Side chains at the interface of a TsaB minibinder

The surface that this binder covers on bacterial TsaB is mostly helical, with leucine, isoleucine, methionine and valine side chains lying among polar and charged ones. TsaB is required for making the tRNA modification threonylcarbamoyladenosine.

Target sequence: MQNPSHKFQLLIISIASPLLVGVYREGELIEEISSDKKTSEVLLPIITEMLERYSVESIIYTRGPGSYMAIKLTYIMLKTIEIVRNIPCYGCSAFMVNGGQPVKAIGKLYFIKEKETIITKKYEQPPVTKFALPQRIHDLELDEESTPEYVLPAV

The binder has 64 residues and meets the target with its second and third helices.

Starting sequence: NKEEVKKEIRKLIKYFKKNAKGNKPLYSIVEDIEEFFVENPDLDYFSLMIAYPLLRFLKKKFLS

Computed backbone of the complex, before any changes:
């Protein structure tokens, strides 16, 4: 078996249901995990298993906008892992993984991105919004800041 | 006993805030854990399965 040292990356899309976790080898998606369960119940076991199975060099997560609890929880887990395992963590915008579609906020309110600004908009009917793991991790534009991107609630 | 675990979480947070002042990344994540714990007192799963194990792991790894 050829066994060159491969570089693995994780991508965590935890800002909405379902939770998506992707394992990338040399930037190509090789494994997908999807769960309709709460992030608080499944994320840490999933990440732990992936770190046991793969020599992960970096972790990327969607820093927002999106579910406040899911973003904060993911950040706490990843920063703890970064400290313990010395695996750097990076963030990307939610809009990078849903084709720029709206992101559910609360009730009928959704986050949308207009140029450089995130605003909230009410939709009487749910808009089309679908998150997906990109086939290539290098297509993501990483933010300089890895801290959560919280958006102030609209009035 | 979840109430006993919550008491231990508070002890661990206090311990870190006293002993980890010179380690900004560690101090910062402990503050984030504390904030989430205080903001979500009824989220028992977070306390038992995430906050407590993470704080104990951090203590064993970096302060003992």
């Amino acid at each position: 078996m050829q066994n060159p040292s491969h570089k693995f990356q994780l991508l965590i899309i935890s800002i909405a249901s379902p939770l998506l976790v992707g394992v990338y080898r040399e930037g190509e998606l090789i494994e997908e995990i999807s769960s309709d369960k709460k992030t608080s119940e499944v994320l840490l076991p999933i990440i732990t298993e992936m770190l046991e199975r793969y020599s992960v060099e970096s972790i990327i997560y969607t820093r927002g906008p999106g579910s406040y609890m899911a973003i904060k929880l993911t950040y706490i887990m990843l920063k703890t892992i970064e400290i313990v395992r010395n695996i750097p963590c990076y963030g990307c915008s939610a809009f990078m993984v849903n084709g720029g579609q709206p992101v559910k906020a609360i009730g009928k309110l959704y986050f949308i991105k207009e140029k450089e600004t995130i605003i909230t908009k009410k939709y009487e009917q749910p808009p089309v919004t679908k998150f997906a793991l990109p086939q290539r991790i290098h297509d993501l534009e990483l933010d300089e800041e890895s801290t959560p991107e919280y958006v102030l609630p609209a009035v | 006993n979840k109430e006993e675990v919550k008491k231990e979480i508070r002890k661990l947070i206090k311990y870190f805030k006293k002993n980890a002042k010179g380690n900004k990344p560690l101090y910062s994540i402990v503050e984030d854990i504390e904030e989430f714990f205080v903001e979500n007192p009824d989220l028992d799963y977070f306390s038992l399965m995430i906050a407590y194990p993470l704080l104990r792991f951090l203590k064993k790894k970096f302060l003992s």

Each design is compared with the parent sequence, meaning the best one so far. All structures and changes in binding here come from computation, not measurement.

Binder L54, in helix 3, rests against target T80. What's the verdict on L54H? Unfavourable, with weaker predicted binding. The model gives no reliable bound arrangement, but a plausible reason is that histidine's polar ring is a poor substitute for an aliphatic side chain here.

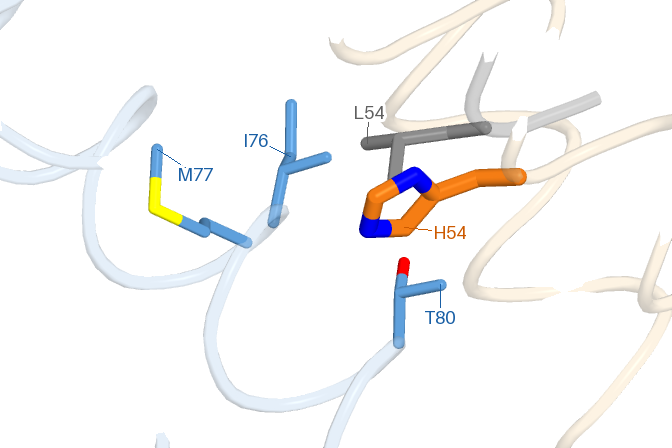
L54H with target I76, M77 and T80, showing the old side chain in gray, the new one in orange and target residues in blue. These views use one predicted model apiece and draw its polar contacts as dashes; the discussion ignores those that don't recur across predictions.

Does L54R, which replaces the same leucine on target T80 with arginine, sacrifice binding strength? Yes, predicted strength falls. The binder's placement is uncertain. A long, positively charged side chain is probably costly to shield from water at this spot.

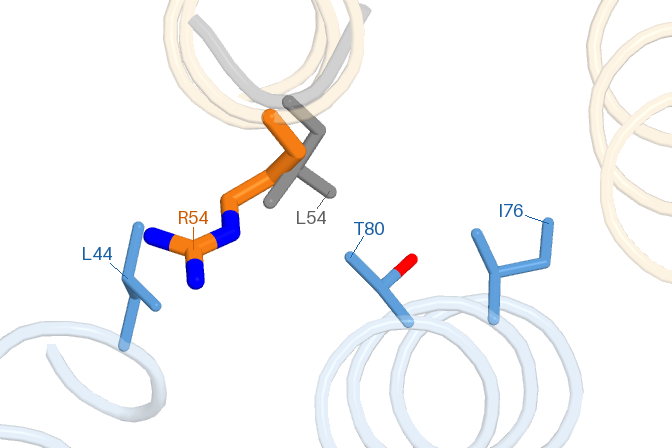
L54R with target L44, I76 and T80.

Valine is a shorter hydrophobic alternative to the leucine touching target T80. After L54V, how well does this binder bind? Less well than before, by prediction. No dependable complex emerges, though the result suggests that being hydrophobic is not enough at this position.

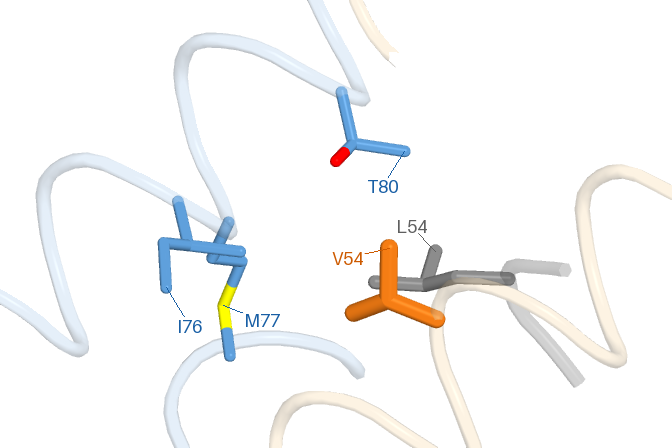
L54V beside target I76, M77 and T80.

L54D exchanges that leucine on target T80 for aspartate. Is this design an improvement or a regression over the parent sequence? A predicted regression, with no trustworthy placement. Aspartate branches much as leucine does, but its charge likely makes burial unfavourable.

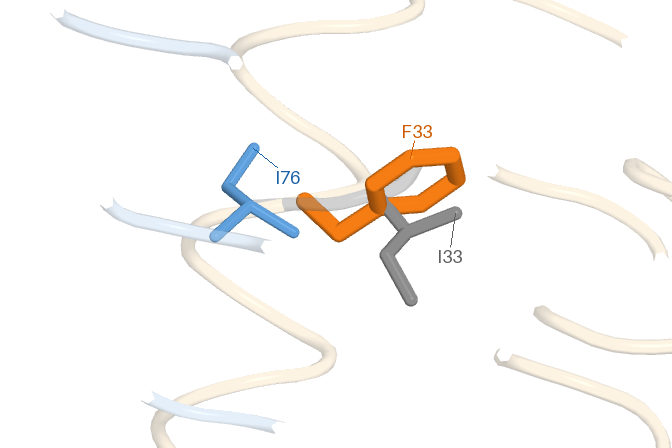
L54D laid onto the parent's pose, with target L44, I76 and T80.

In helix 2, binder I33 lies against target I76. What's the verdict on I33F? Unfavourable: computed binding weakens. The new contacts cannot be assigned with confidence. The rigid ring may be too bulky for the space that isoleucine occupies.

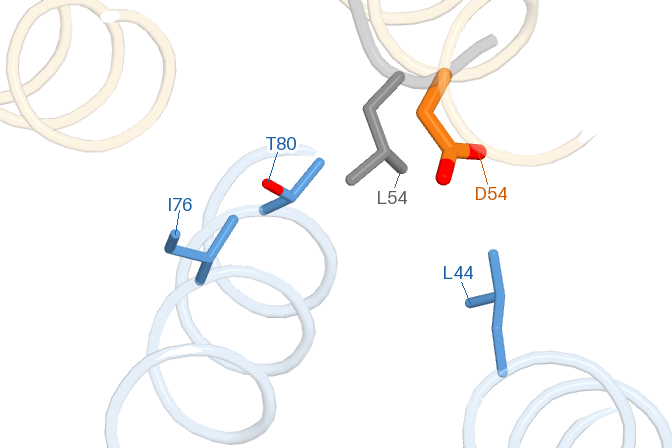
I33F next to target I76.

Binder L58, in helix 3, touches target T80 and I83. Does L58K sacrifice binding strength? Yes, binding is expected to weaken. The model does not settle on a complex, perhaps because lysine brings a charge into a largely nonpolar contact.

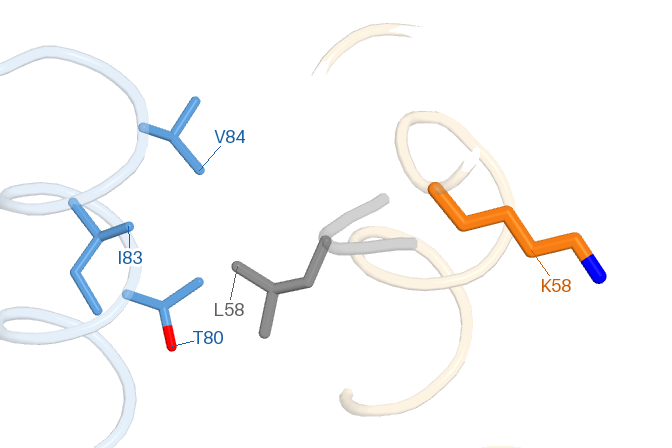
L58K overlaid on the parent's pose, with target T80, I83 and V84.

Binder I29, in helix 2, meets target I76, K79 and I83. After I29D, how well does this binder bind? The prediction is less well than before. No reliable structure supports a salt bridge to target K79, and placing a carboxylate beside the target's isoleucines may cost more than any attraction repays.

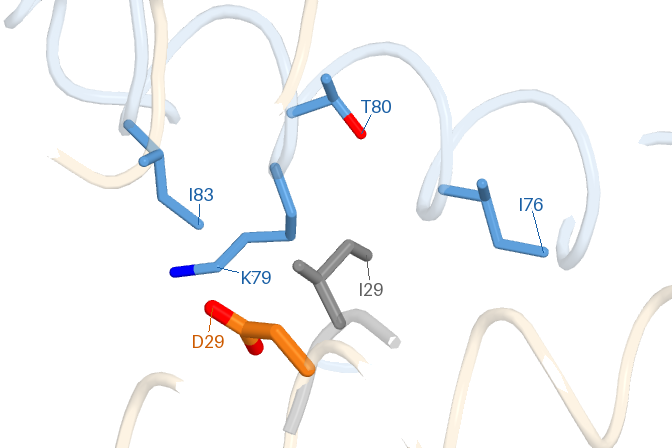
I29D laid onto the parent's pose, with target I76, K79, T80 and I83.

Binder L26, in helix 2, only grazes target I83. Is L26I an improvement or a regression? A large predicted improvement, and this design becomes the parent sequence. I26 now sits against target I83, as does binder P25, while binder F62 loses its contact there. Moving the side chain's branch nearer the backbone may let this end of helix 2 seat more closely.

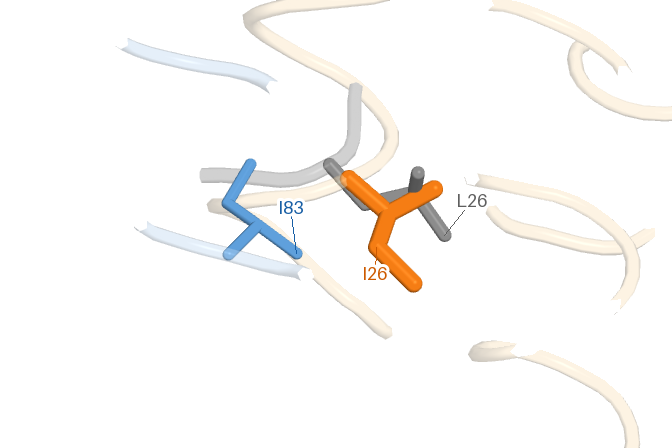
L26I beside target I83.

In the new parent sequence, binder L54 nestles among target L44, I76, M77 and T80. What's the verdict on L54V in this setting? Strongly unfavourable, with much weaker predicted binding. Valine keeps only the T80 contact, and binder K61 also parts from target V84. The shorter side chain apparently cannot reach across the patch.

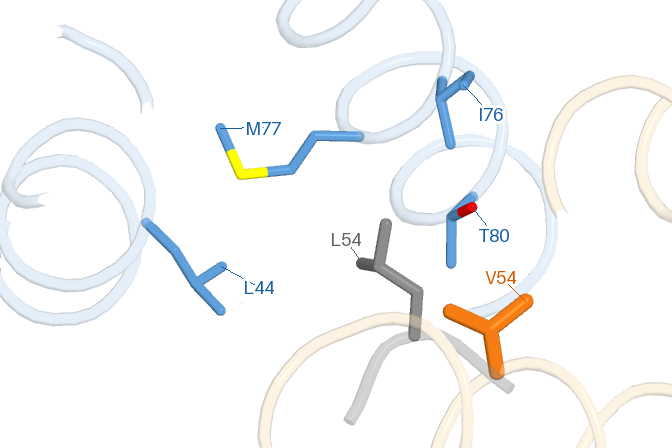
L54V with target L44, I76, M77 and T80.

Binder I29 now contacts target K79 and I83. Does I29Y sacrifice binding strength? Yes, a great deal of predicted strength is lost. The bound arrangement is unresolved, but tyrosine's large ring could plausibly hold helix 2 away from the target.

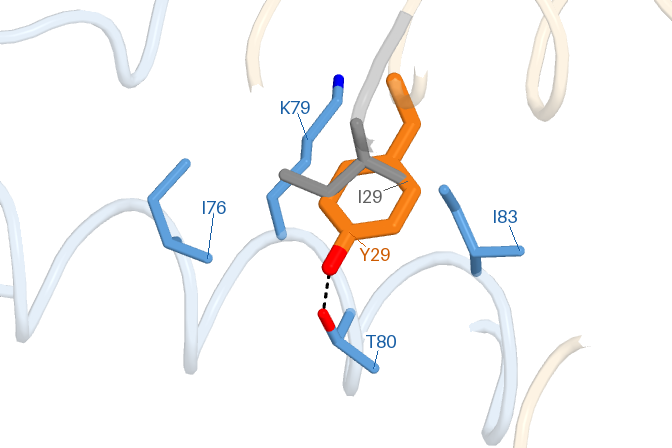
I29Y with target I76, K79, T80 and I83.

Binder F36, in helix 2, spreads over target M69, K72, L73 and I76. After F36K, how well does this binder bind? Far less well, according to the model. The binder adopts a different pose, with K36 against target I83 and V84. Losing the ring and adding a positive charge near target K72 probably undermines the original fit.

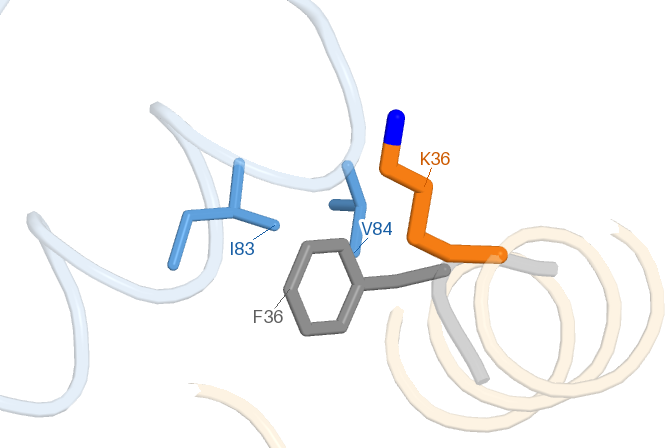
F36K with target I83 and V84, the old binder laid onto the new pose.

Binder P25, early in helix 2, leans on target I83. Is P25Y an improvement or a regression? A large regression in computed binding. Tyrosine still touches I83, so the contacts do not explain the loss. Proline's constrained backbone may help shape the start of the helix.

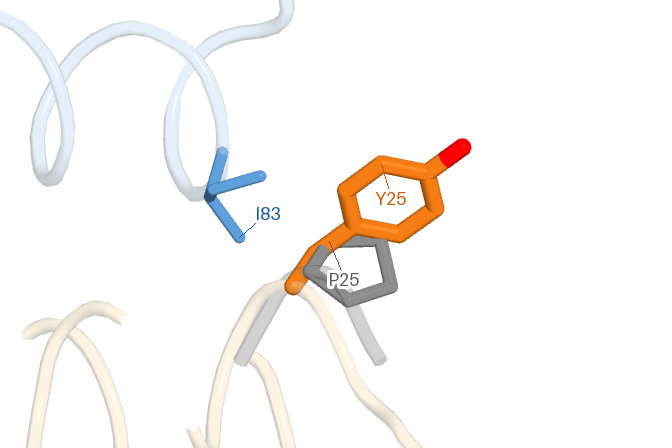
P25Y next to target I83.

What's the verdict on L58A, which trims the binder leucine lying on target T80 and I83 to a methyl group? Very unfavourable: predicted binding drops sharply. No convincing complex is found. Alanine likely leaves a gap where leucine bridges to the target helix.

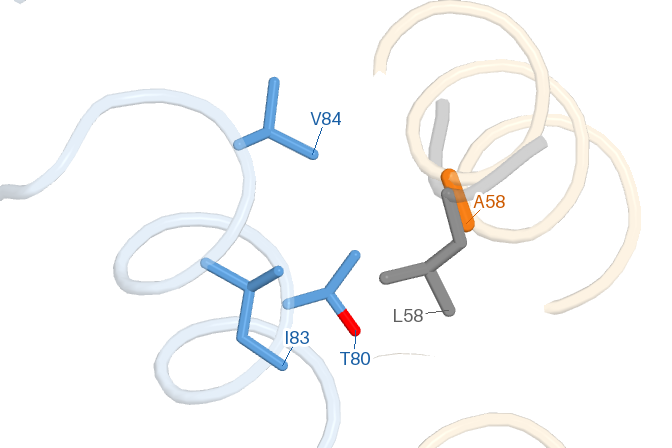
L58A with target T80, I83 and V84.

L54I puts an isomer in place of the binder leucine that touches target L44, I76, M77 and T80. Does it sacrifice binding strength? Yes, the predicted loss is large, and the placement becomes uncertain. Since volume is essentially unchanged, shape seems to matter: isoleucine, like valine, branches next to the backbone and may miss what leucine's forked tip reaches.

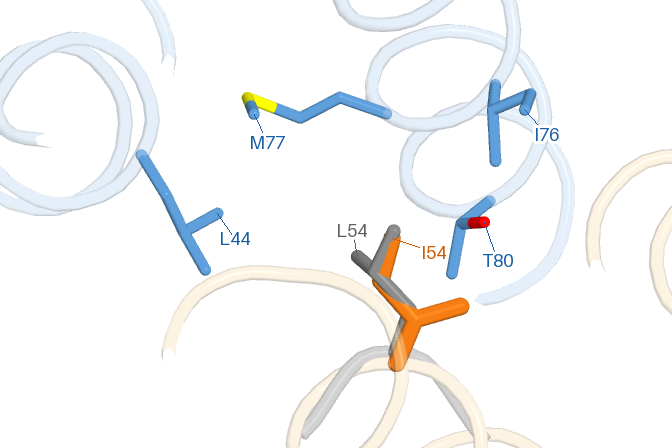
L54I among target L44, I76, M77 and T80.

After P25F replaces the binder proline on target I83 with phenylalanine, how well does this binder bind? It is expected to bind much less well, and its contacts are unclear. Both aromatic replacements fare badly, which points to ring bulk or the loss of proline more than to tyrosine's hydroxyl.

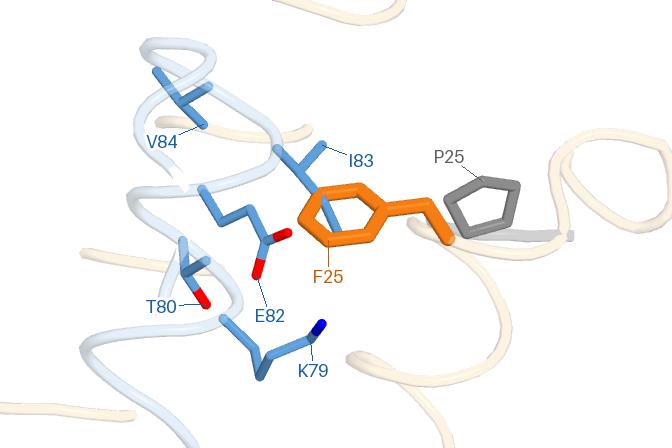
P25F overlaid on the parent's pose, with target K79, T80, E82, I83 and V84.

I29A shortens the binder isoleucine that meets target K79 and I83. Is this design an improvement or a regression? A predicted improvement, and it joins L26I in the parent sequence. A29 keeps the K79 contact, while binder S28 gains a hydrogen bond and binder D32 a salt bridge to that same lysine. Binder F57 also comes against target T80. A small, uncharged residue seems to make room for these interactions, without tyrosine's bulk or aspartate's burial cost.

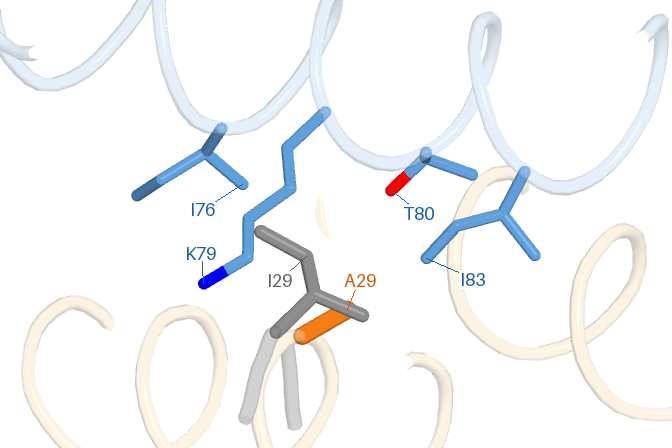
I29A with target I76, K79, T80 and I83.

Binder P53, in helix 3, makes only glancing contact with target L44. What's the verdict on P53I? Favourable: predicted binding improves, and the substitution is carried into the parent sequence. I53 packs against L44, extending the hydrophobic contact. Removing a proline from within the helix may also help by restoring a backbone hydrogen bond.

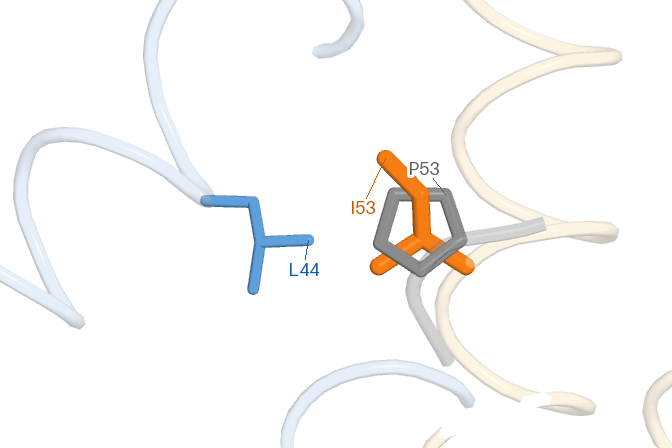
P53I beside target L44.

Binder L58 still rests on target T80 and I83. Does L58F sacrifice binding strength? Yes, computed binding is far weaker. Phenylalanine keeps those contacts and adds target V84, so contacts alone do not account for the result. Taken with lysine and alanine, it suggests that the site needs a nonpolar side chain of about leucine's size.

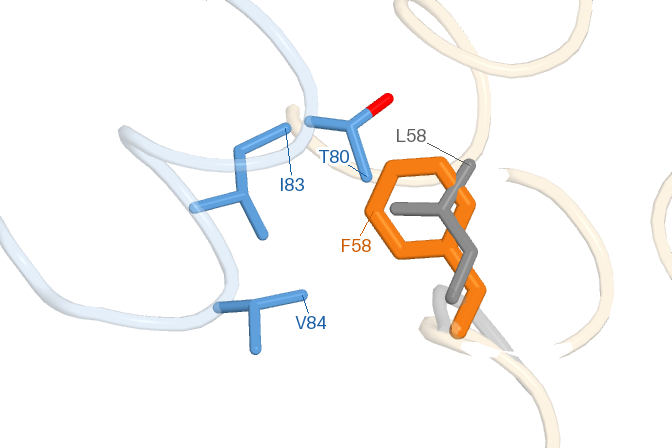
L58F with target T80, I83 and V84.

F36Y adds a hydroxyl to the binder ring covering target M69, K72, L73 and I76. How well does this design bind? About as well as before, by prediction, so the parent sequence keeps F36. Tyrosine touches the same residues, suggesting that the ring does the work and the hydroxyl is tolerated.

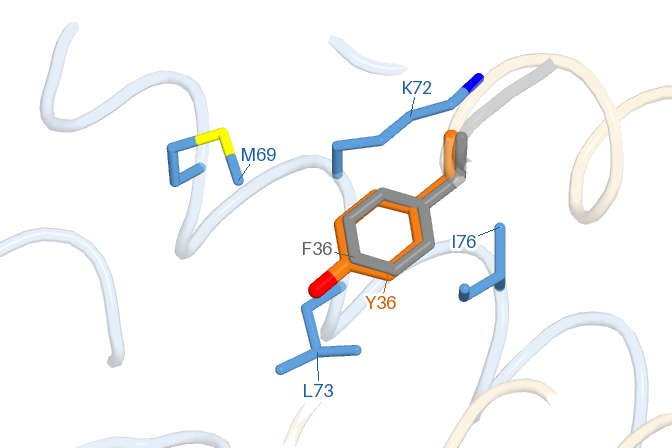
F36Y with target M69, K72, L73 and I76.

The best design overall is L26I/I29A/P53I. It is predicted to bind far better than the starting sequence, and its interface is modelled with confidence.

Final sequence: NKEEVKKEIRKLIKYFKKNAKGNKPIYSAVEDIEEFFVENPDLDYFSLMIAYILLRFLKKKFLS

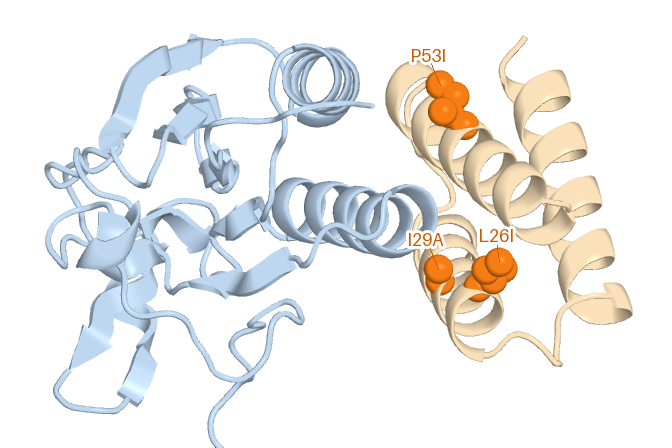
The whole final complex, with the target pale blue, the binder pale orange and the side chains that differ from the start as orange spheres.

For this surface of TsaB, the predictions favour closely fitted hydrophobic side chains bordered by polar partners for the target's lysines. On binder helix 3, they favour leucine at 54, reaching target L44, I76, M77 and T80, and leucine at 58, against target T80 and I83. Isoleucine suits position 53, next to target L44. Binder F46, I50, F57 and K61 complete this face, though no substitution tests them.

On binder helix 2, the favoured residues are proline at 25 and isoleucine at 26 near target I83, alanine at 29, isoleucine at 33 against target I76, and phenylalanine or tyrosine at 36. In the final model, binder S28 and D32 engage target K79, and binder E35 pairs with target K72.

The predictions argue against the charged residues tried at binder positions 29, 36, 54 and 58, against aromatic rings at 25, 29, 33, 54 and 58, and against shortening either interface leucine. Even isomers need separate judgement: changing leucine to isoleucine greatly helps predicted binding at 26 and greatly harms it at 54.